# Fitting a helical minibinder to a PIN family toxin

This site asks a binder to do two kinds of chemistry at once. Nonpolar side chains on the target's helices need covering, while the charged groups and loop backbone around them need either polar partners or continued access to water.

The target is a putative PIN family toxin component of a toxin-antitoxin system from Casimicrobium huifangae.

Target sequence: MSSALKRIVFDTSTLVGVLLYPRSAHAQAFRDAIARHQAVASTETMHELVEVLSRPKFDRYRAAADRAEFVRRYAGAVQMVAVIETVNDCRDSKDNKFLALALAAKASAIISSDDDLLVLNPYRDIKVMELAAFAAKSATER

Starting binder, 66 residues: DIVQFLKRAFIELLIARFEFRSKIRDNDDDDDDDDEDILKKIDKLLKKLMKLIKKDEKKQAEEARQ

Computed backbone of the complex, before any changes:
Amino acid sequence: MSSALKRIVFDTSTLVGVLLYPRSAHAQAFRDAIARHQAVASTETMHELVEVLSRPKFDRYRAAADRAEFVRRYAGAVQMVAVIETVNDCRDSKDNKFLALALAAKASAIISSDDDLLVLNPYRDIKVMELAAFAAKSATER
Amino acid sequence: DIVQFLKRAFIELLIARFEFRSKIRDNDDDDDDDDEDILKKIDKLLKKLMKLIKKDEKKQAEEARQ
């Protein structure tokens, strides 16, 4: 019998929402999910996260130091996964990295609010759903 | 484990680049060629580090199949 943690992929927009609204229900659902499951990332998804959070439009909402600290905390929580094979199944080619990561990690879910990813649910038996839906499902499965 | 060290270094370099670029924007200097050269050097290091990580990941995946 395994008490193995489920492995979960978070897309960049989900993480940005946590950074911008840390007291929101979205952020609480994120913290609950990361406490109960194993978040995974790749060099490609971490690269995108930092690239997005470095954009000047975020300067007025969160100081650069706060954004850097968020990335450091997230990096400390994730298991880094080697992604060797690529896929081209998403309409937005930038989002293929999350699909490839989920396959390599044998993830149980991809958490996203991006319609281009959500339309793919289920992706090769991997659930693709919004954070709120994931949080509601996890609560009923306890 | 060299791969875990390389991945940690990669993430810290990404953050360092971000913090440096944010500092440049706050200083409101027009055109500091030294700052742009530093950014270019960081970008080259990031590319090299990513290539090393991917090479090692591919090598480890190949060895696991044997």
């Amino acid at each position: 019998m395994s008490s193995a943690l489920k492995r979960i992929v978070f897309d960049t927009s989900t993480l940005v929402g946590v950074l911008l609204y840390p007291r929101s229900a979205h952020a609480q659902a994120f913290r609950d999910a990361i406490a109960r499951h194993q978040a995974v990332a790749s060099t490609e998804t971490m690269h995108e996260l930092v690239e997005v959070l470095s954009r000047p439009k975020f300067d007025r909402y969160r100081a650069a130091a706060d954004r850097a600290e968020f990335v450091r905390r997230y990096a400390g929580a994730v298991q880094m996964v080697a992604v060797i094979e690529t896929v081209n199944d998403c309409r937005d080619s930038k989002d293929n990295k999350f699909l490839a990561l989920a396959l390599a990690a044998k993830a149980s879910a991809i958490i996203s609010s991006d319609d281009d990813l959500l339309v793919l649910n289920p992706y090769r038996d991997i659930k693709v759903m919004e954070l709120a839906a994931f949080a509601a499902k996890s609560a009923t499965e306890r | 484990d060299i791969v875990q060290f390389l991945k940690r270094a990669f993430i810290e370099l990404l953050i360092a680049r971000f913090e440096f670029r944010s500092k440049i924007r706050d200083n409101d200097d027009d055109d500091d060629d030294d700052d742009e050269d530093i950014l270019k050097k960081i970008d080259k290091l990031l590319k090299k580090l990513m290539k090393l990580i991917k090479k090692d990941e591919k090598k480890q995946a190949e060895e696991a199949r044997q």

Every structure here is computed, and every change in binding is a model's prediction rather than a measurement. Each variant edits the parent sequence, meaning the best binder so far, and is judged against it.

## The first helix and the target's loop

With lysine 7 to glutamine and glutamate 19 to valine, both in the binder's first helix, the predicted verdict is improvement. Gln7 keeps lysine's contact with the target's Met80 and adds a hydrogen bond to the backbone of Val81, a natural partner for an amide. Val19 gives up a salt bridge to the target's Arg72, while the binder's Arg8 gains backbone bonds to the target's Ala75 and Val78. Both edits enter the parent sequence.

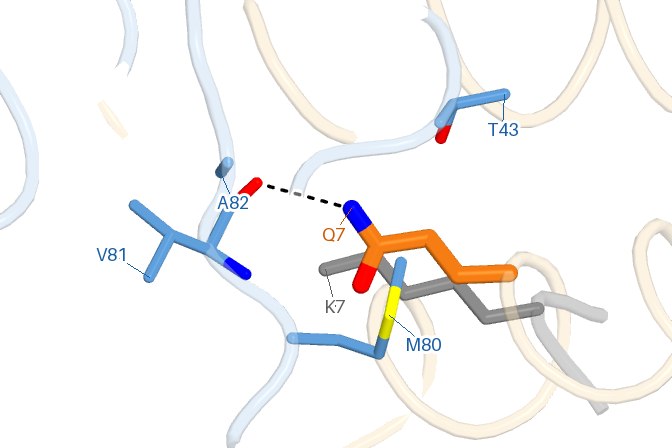
Lysine 7 to glutamine beside the target's Thr43, Met80, Val81 and Ala82, with the old side chain gray, the new one orange and target residues blue. These views use one predicted model apiece and draw its polar contacts as dashes; the description keeps to bonds found in a majority of the models.

Predicted affinity decreases for the variant with glutamine 7 to serine and isoleucine 53 to leucine. Ser7 still meets the target's Met80 but loses the Val81 bond, probably for lack of reach. Leu53, on the second helix, sits more firmly against the target's Thr43, yet the pair is dropped.

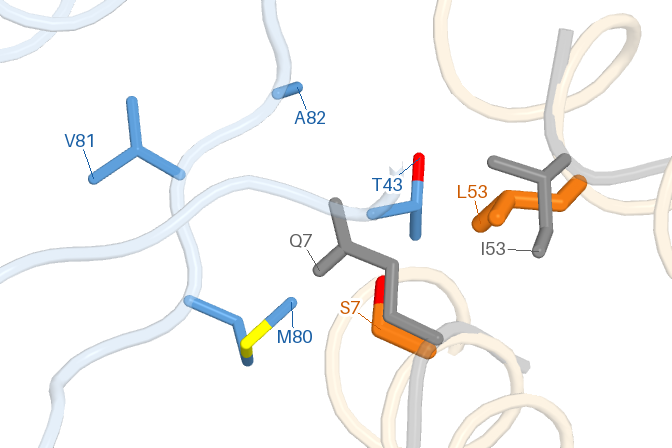
Glutamine 7 to serine and isoleucine 53 to leucine, with the target's Thr43, Met80, Val81 and Ala82.

Modelled binding after glutamine 7 to methionine and arginine 25 to tyrosine is weaker. Met7 spreads across the target's Thr43, Met80, Val81 and Ala82 but cannot replace the amide's hydrogen bond. Tyr25 loses arginine's contact with the target's Pro56 and its salt bridge to Asp59. Either loss could matter, and the parent sequence stands.

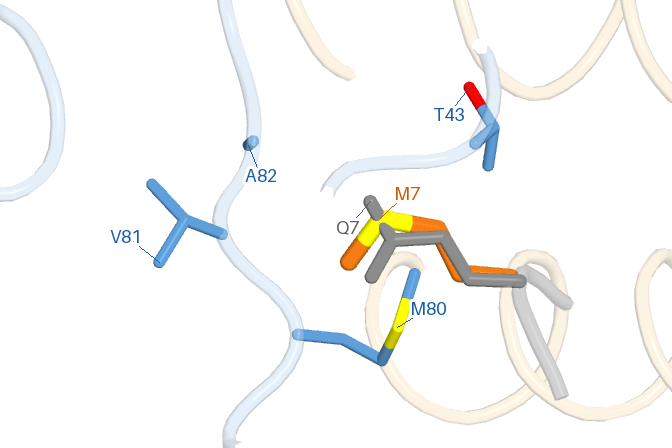
Glutamine 7 to methionine, with the target's Thr43, Met80, Val81 and Ala82.

## The central helical face

If arginine 8 to leucine, isoleucine 15 to alanine and leucine 45 to isoleucine are introduced, the prediction is severe impairment. Leu8 loses the bonds to the target's Ala75 and Val78, and Ala15 only grazes the surface where isoleucine rested on the target's Val71 and Arg72. Binder position 45 stays outside the interface. The blame cannot be divided, and none is kept.

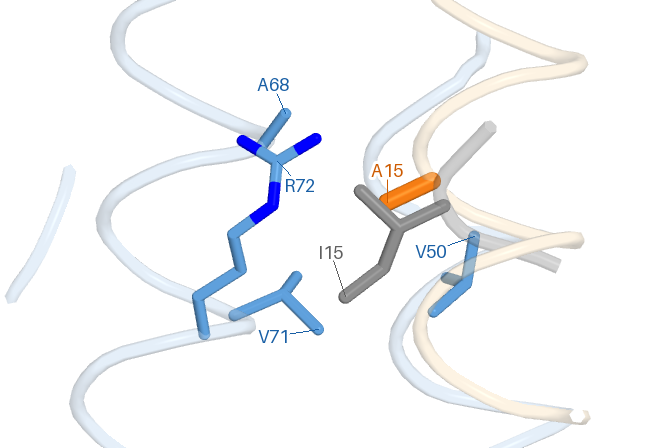
Isoleucine 15 to alanine, with the target's Val50, Ala68, Val71 and Arg72.

The variant with phenylalanine 10 to tyrosine and phenylalanine 18 to leucine has increased predicted affinity. Tyrosine's hydroxyl adds a hydrogen bond to the target's His47 while the residue stays against Thr43. Leu18 trades the target's Ala68 for Val50 and Leu53, keeping Ser54, Ala64 and Arg67, which suggests that a branched side chain nests better here than a flat ring. Both edits are carried forward, although the binder's Gln7 loses its backbone bond.

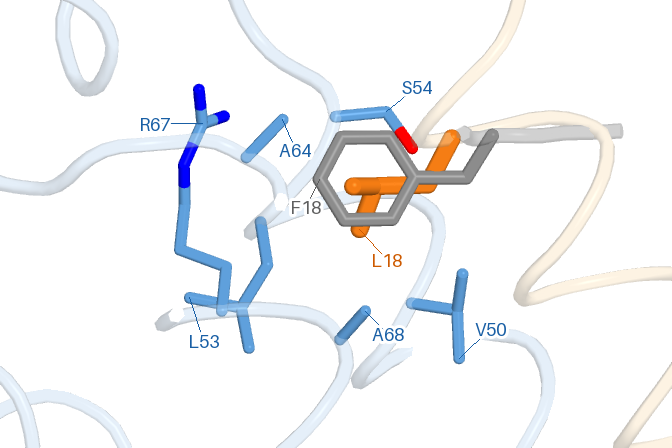
Phenylalanine 18 to leucine, with the target's Val50, Leu53, Ser54, Ala64, Arg67 and Ala68.

Computed binding after isoleucine 15 to alanine and alanine 16 to glutamine is about the same. Ala15 gives up close packing with the target's Ala68, Val71 and Arg72, and Gln16 merely brushes Arg72. The binder's Val19 settles against the target's Ala64, perhaps compensating. The parent sequence stays, but alanine 15 alone seems unlikely to explain the earlier large drop.

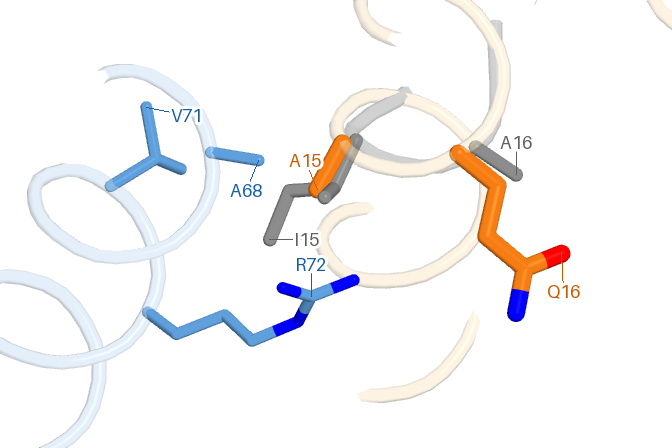
Isoleucine 15 to alanine and alanine 16 to glutamine, with the target's Ala68, Val71 and Arg72.

Introducing arginine 17 to alanine, arginine 25 to leucine and isoleucine 53 to methionine brings a large predicted impairment. Arg25 had bonded to the target's Ser54 backbone, lain against Pro56 and paired with Asp59, whereas leucine just skims Asp59. Ala17 loses a faint contact with the target's Glu51, and Met53 keeps the one with Thr43. Losing Arg25 is the likeliest cause, though it is not isolated, and all are discarded.

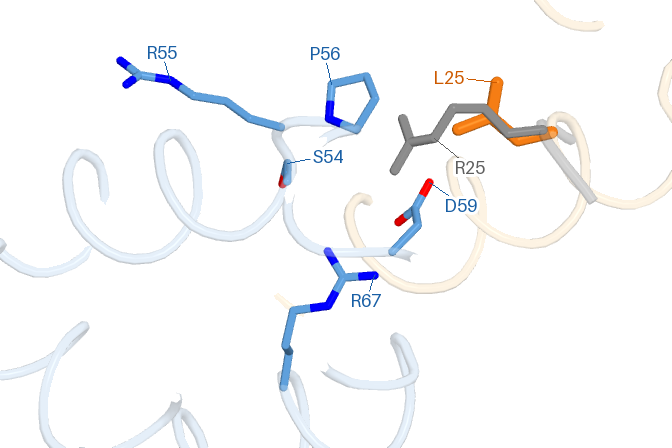
Arginine 25 to leucine, with the target's Ser54, Arg55, Pro56, Asp59 and Arg67.

Predicted affinity falls sharply with glutamine 7 to histidine and leucine 14 to phenylalanine. His7 swaps the target's Thr43 for Met46, while Phe14 keeps Val50 but leaves His47 for Glu51 and Ser54. The binder's Arg8 also loses its backbone bonds. The rings may be pushing the helix out of its seat, and neither is adopted.

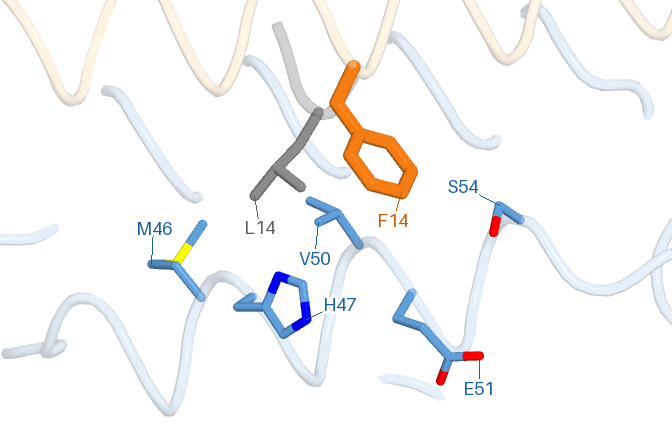
Leucine 14 to phenylalanine, with the target's Met46, His47, Val50, Glu51 and Ser54.

## The second helix and its neighbors

Binding after methionine 50 to serine and glutamate 57 to asparagine is predicted to be weaker. Short, polar Ser50 hardly reaches the target's Thr43, which methionine covered. Asn57 adds the target's Ile84 to its Ala82 contact, but the binder's Tyr10 loses its hydrogen bond. Thinner support around the target's Thr43 may be responsible, so the parent sequence is unchanged.

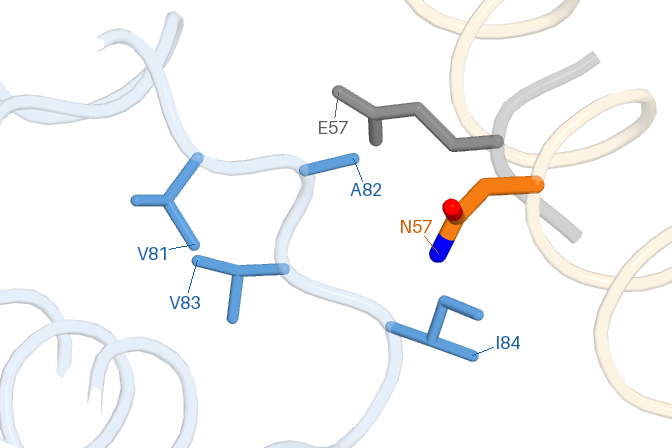
Glutamate 57 to asparagine, with the target's Val81, Ala82, Val83 and Ile84.

With arginine 21 to lysine, aspartate 43 to asparagine and glutamate 57 to alanine, the computed verdict is improvement. Binder positions 21 and 43 make no lasting target contact before or after. Ala57 shifts from the target's Ala82 to Ile84, plausibly a better setting for a methyl group than a carboxylate. The binder's Gln7 now hydrogen bonds to both the target's Thr43 and the Val81 backbone. The edits join the parent sequence together, with no individual credit.

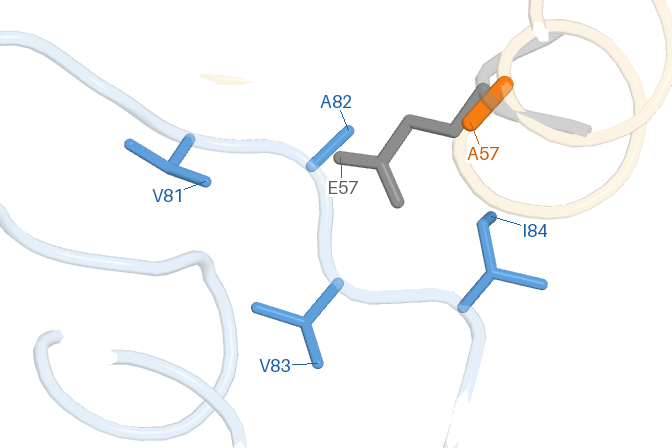
Glutamate 57 to alanine, with the target's Val81, Ala82, Val83 and Ile84.

The variant with valine 3 to leucine, isoleucine 15 to alanine and aspartate 32 to leucine has lower predicted affinity. Leu3, like valine, only grazes the target's Ala82, and binder loop position 32 stays clear of the target. Ala15 again withdraws from the target's Val71, and this time the binder's Gln7 loses both hydrogen bonds, hinting at a shifted helix. The variant is set aside.

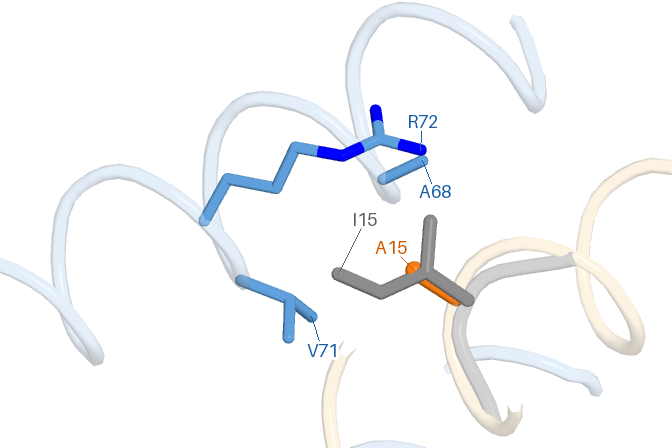
Isoleucine 15 to alanine, with the target's Ala68, Val71 and Arg72.

Modelled binding after valine 19 to threonine, alanine 57 to lysine and lysine 58 to phenylalanine is weaker. Thr19 is as peripheral as valine. Lys57 reaches the target's Ala82 as well as Ile84, but Phe58 largely lets go of Ile84. The salt bridge between the binder's Lys54 and the target's Glu44 also disappears, a possible cause. None of these edits is retained.

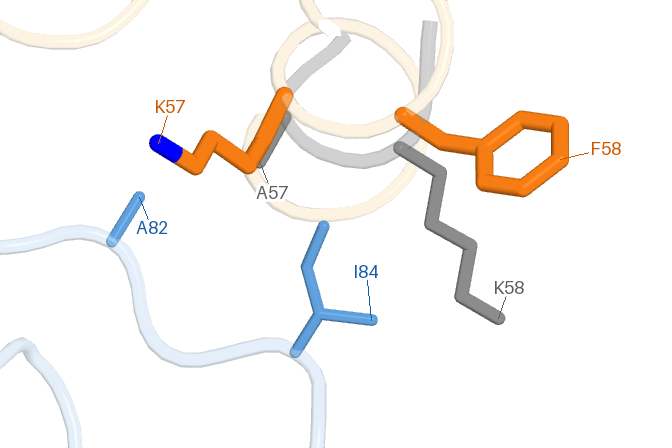
Alanine 57 to lysine and lysine 58 to phenylalanine, with the target's Ala82 and Ile84.

If glutamine 7 to asparagine and lysine 54 to glutamate are introduced, the expected result is impairment. Asn7, one methylene shorter, keeps the target's Met80 but misses both hydrogen bonds. Glu54 loses the salt bridge to the target's Glu44 and the bond to the Val83 backbone, as one would anticipate when an acid replaces a positively charged donor. The parent sequence holds.

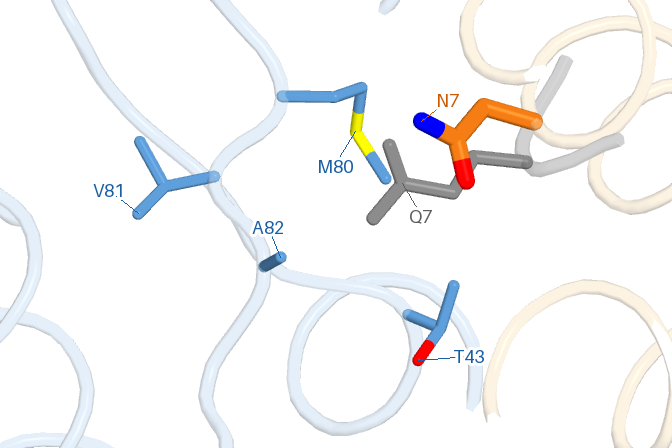
Glutamine 7 to asparagine, with the target's Thr43, Met80, Val81 and Ala82.

## Along the first helix, end to end

Predicted affinity is roughly maintained with glutamine 4 to leucine and aspartate 26 to asparagine. Leu4 turns a glancing contact with the target's Met80 into nonpolar packing, and Asn26 just reaches the target's Asp59. The binder's Arg8 meanwhile loses its bond to the target's Val78. These small changes may cancel, and the edits are not kept.

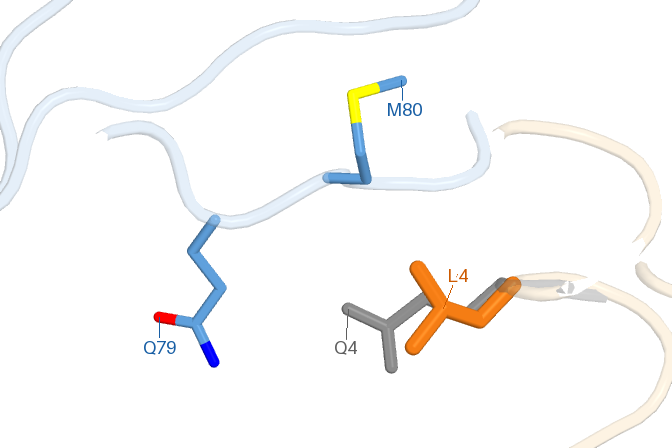
Glutamine 4 to leucine, with the target's Gln79 and Met80.

Computed binding after serine 22 to alanine, aspartate 26 to asparagine and methionine 50 to leucine is about the same. Ala22, like serine, skims the target's Asp59, Ala64 and Arg67, Asn26 brushes Asp59, and Leu50 loosens the contact with Thr43. The binder's Lys54 loses its salt bridge without evident cost, so that bridge alone may not explain earlier declines. The parent sequence remains.

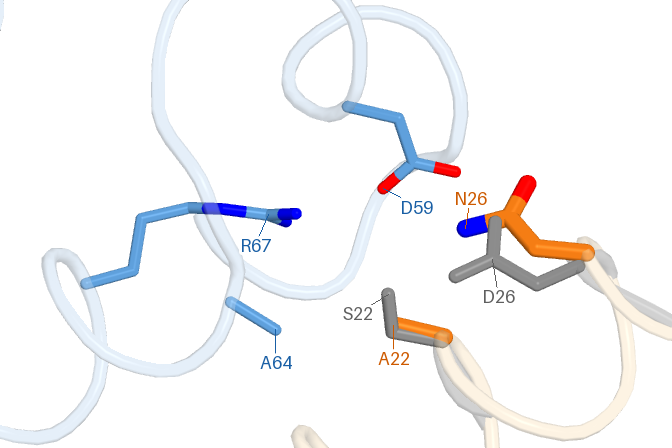
Serine 22 to alanine and aspartate 26 to asparagine, with the target's Asp59, Ala64 and Arg67.

With tyrosine 10 to leucine and isoleucine 15 to phenylalanine, the predicted verdict is severe impairment. Leu10 keeps the target's Thr43 but loses both packing and hydrogen bonding with His47. Phe15 keeps the target's Val71 and Arg72 but leaves Ala68, and the binder's Glu12 loses its salt bridge to Arg72. Lost polar contacts and added bulk could both contribute, and both edits are dropped.

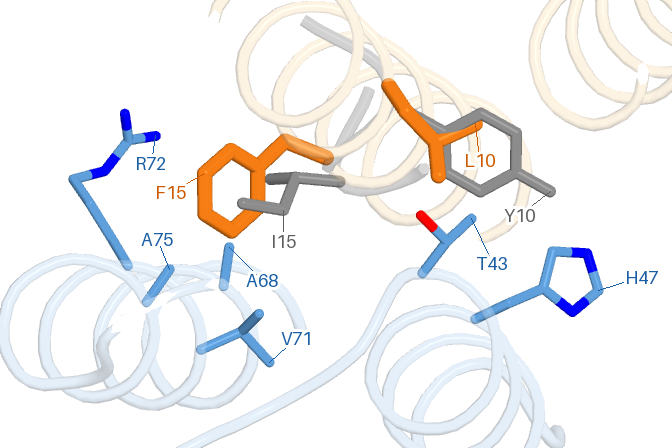
Isoleucine 15 to phenylalanine and tyrosine 10 to leucine, with the target's Thr43, His47, Ala68, Val71, Arg72 and Ala75.

The variant with arginine 8 to leucine and asparagine 27 to glycine roughly maintains its predicted affinity. Leu8 forfeits the backbone bonds to the target's Ala75 and Val78, while binder loop position 27 is away from the target in both forms. Those bonds appear dispensable here, perhaps because water readily replaces them. The parent sequence is kept.

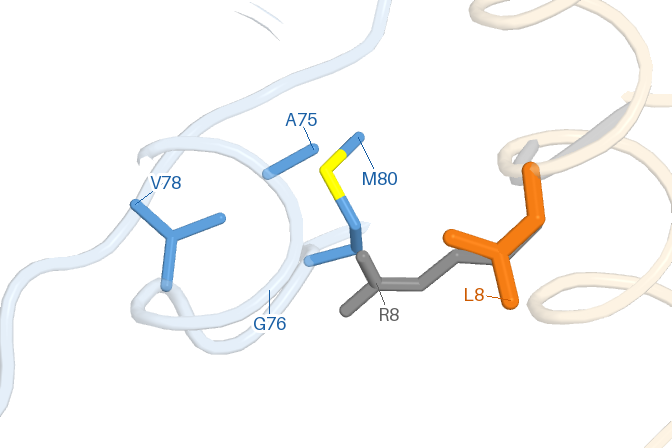
Arginine 8 to leucine, with the target's Ala75, Gly76, Val78 and Met80.

## The whole interface

The best design carries Gln7, Tyr10, Leu18, Val19, Lys21, Asn43 and Ala57 as its changes. Its predicted binding is far better than the starting binder's, and its interface is modelled with confidence.

Final sequence: DIVQFLQRAYIELLIARLVFKSKIRDNDDDDDDDDEDILKKINKLLKKLMKLIKKDAKKQAEEARQ

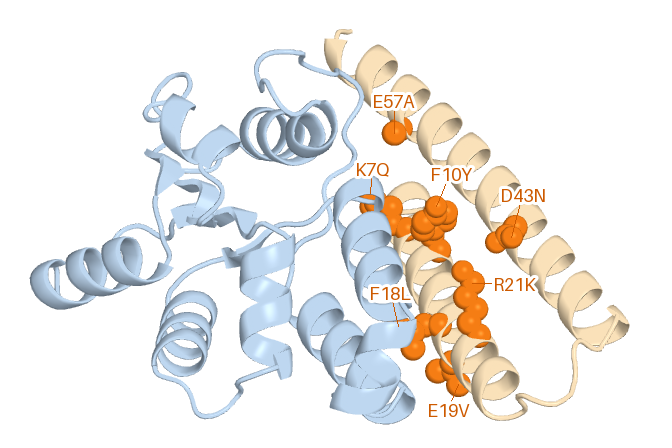
The whole final complex, with the target pale blue, the binder pale orange and side chains that differ from the start as orange spheres.

The predictions favor a center of aliphatic side chains, with the binder's Ile11, Leu14, Ile15 and Leu18 covering the target's Met46, Val50, Leu53, Val71 and Met80. Around it they favor polar groups with enough reach: glutamine at binder position 7 for the target's Thr43 and Val81 backbone, tyrosine at 10 for His47, and arginine at 25 for Asp59 and the Ser54 backbone. On the second helix they favor Met50 beside the target's Thr43, Lys54 near its Glu44 and Val83, and a small Ala57 against its Ile84.

Because edits came in groups, the cautions are inferences. The predictions argue against aromatic rings at binder positions 14 and 15, shortening Gln7, removing the charge at 25 and reversing it at 54. Binder positions 4, 8, 22 and 26 look more forgiving, so effort is better spent on the nonpolar center and the polar partners that frame it.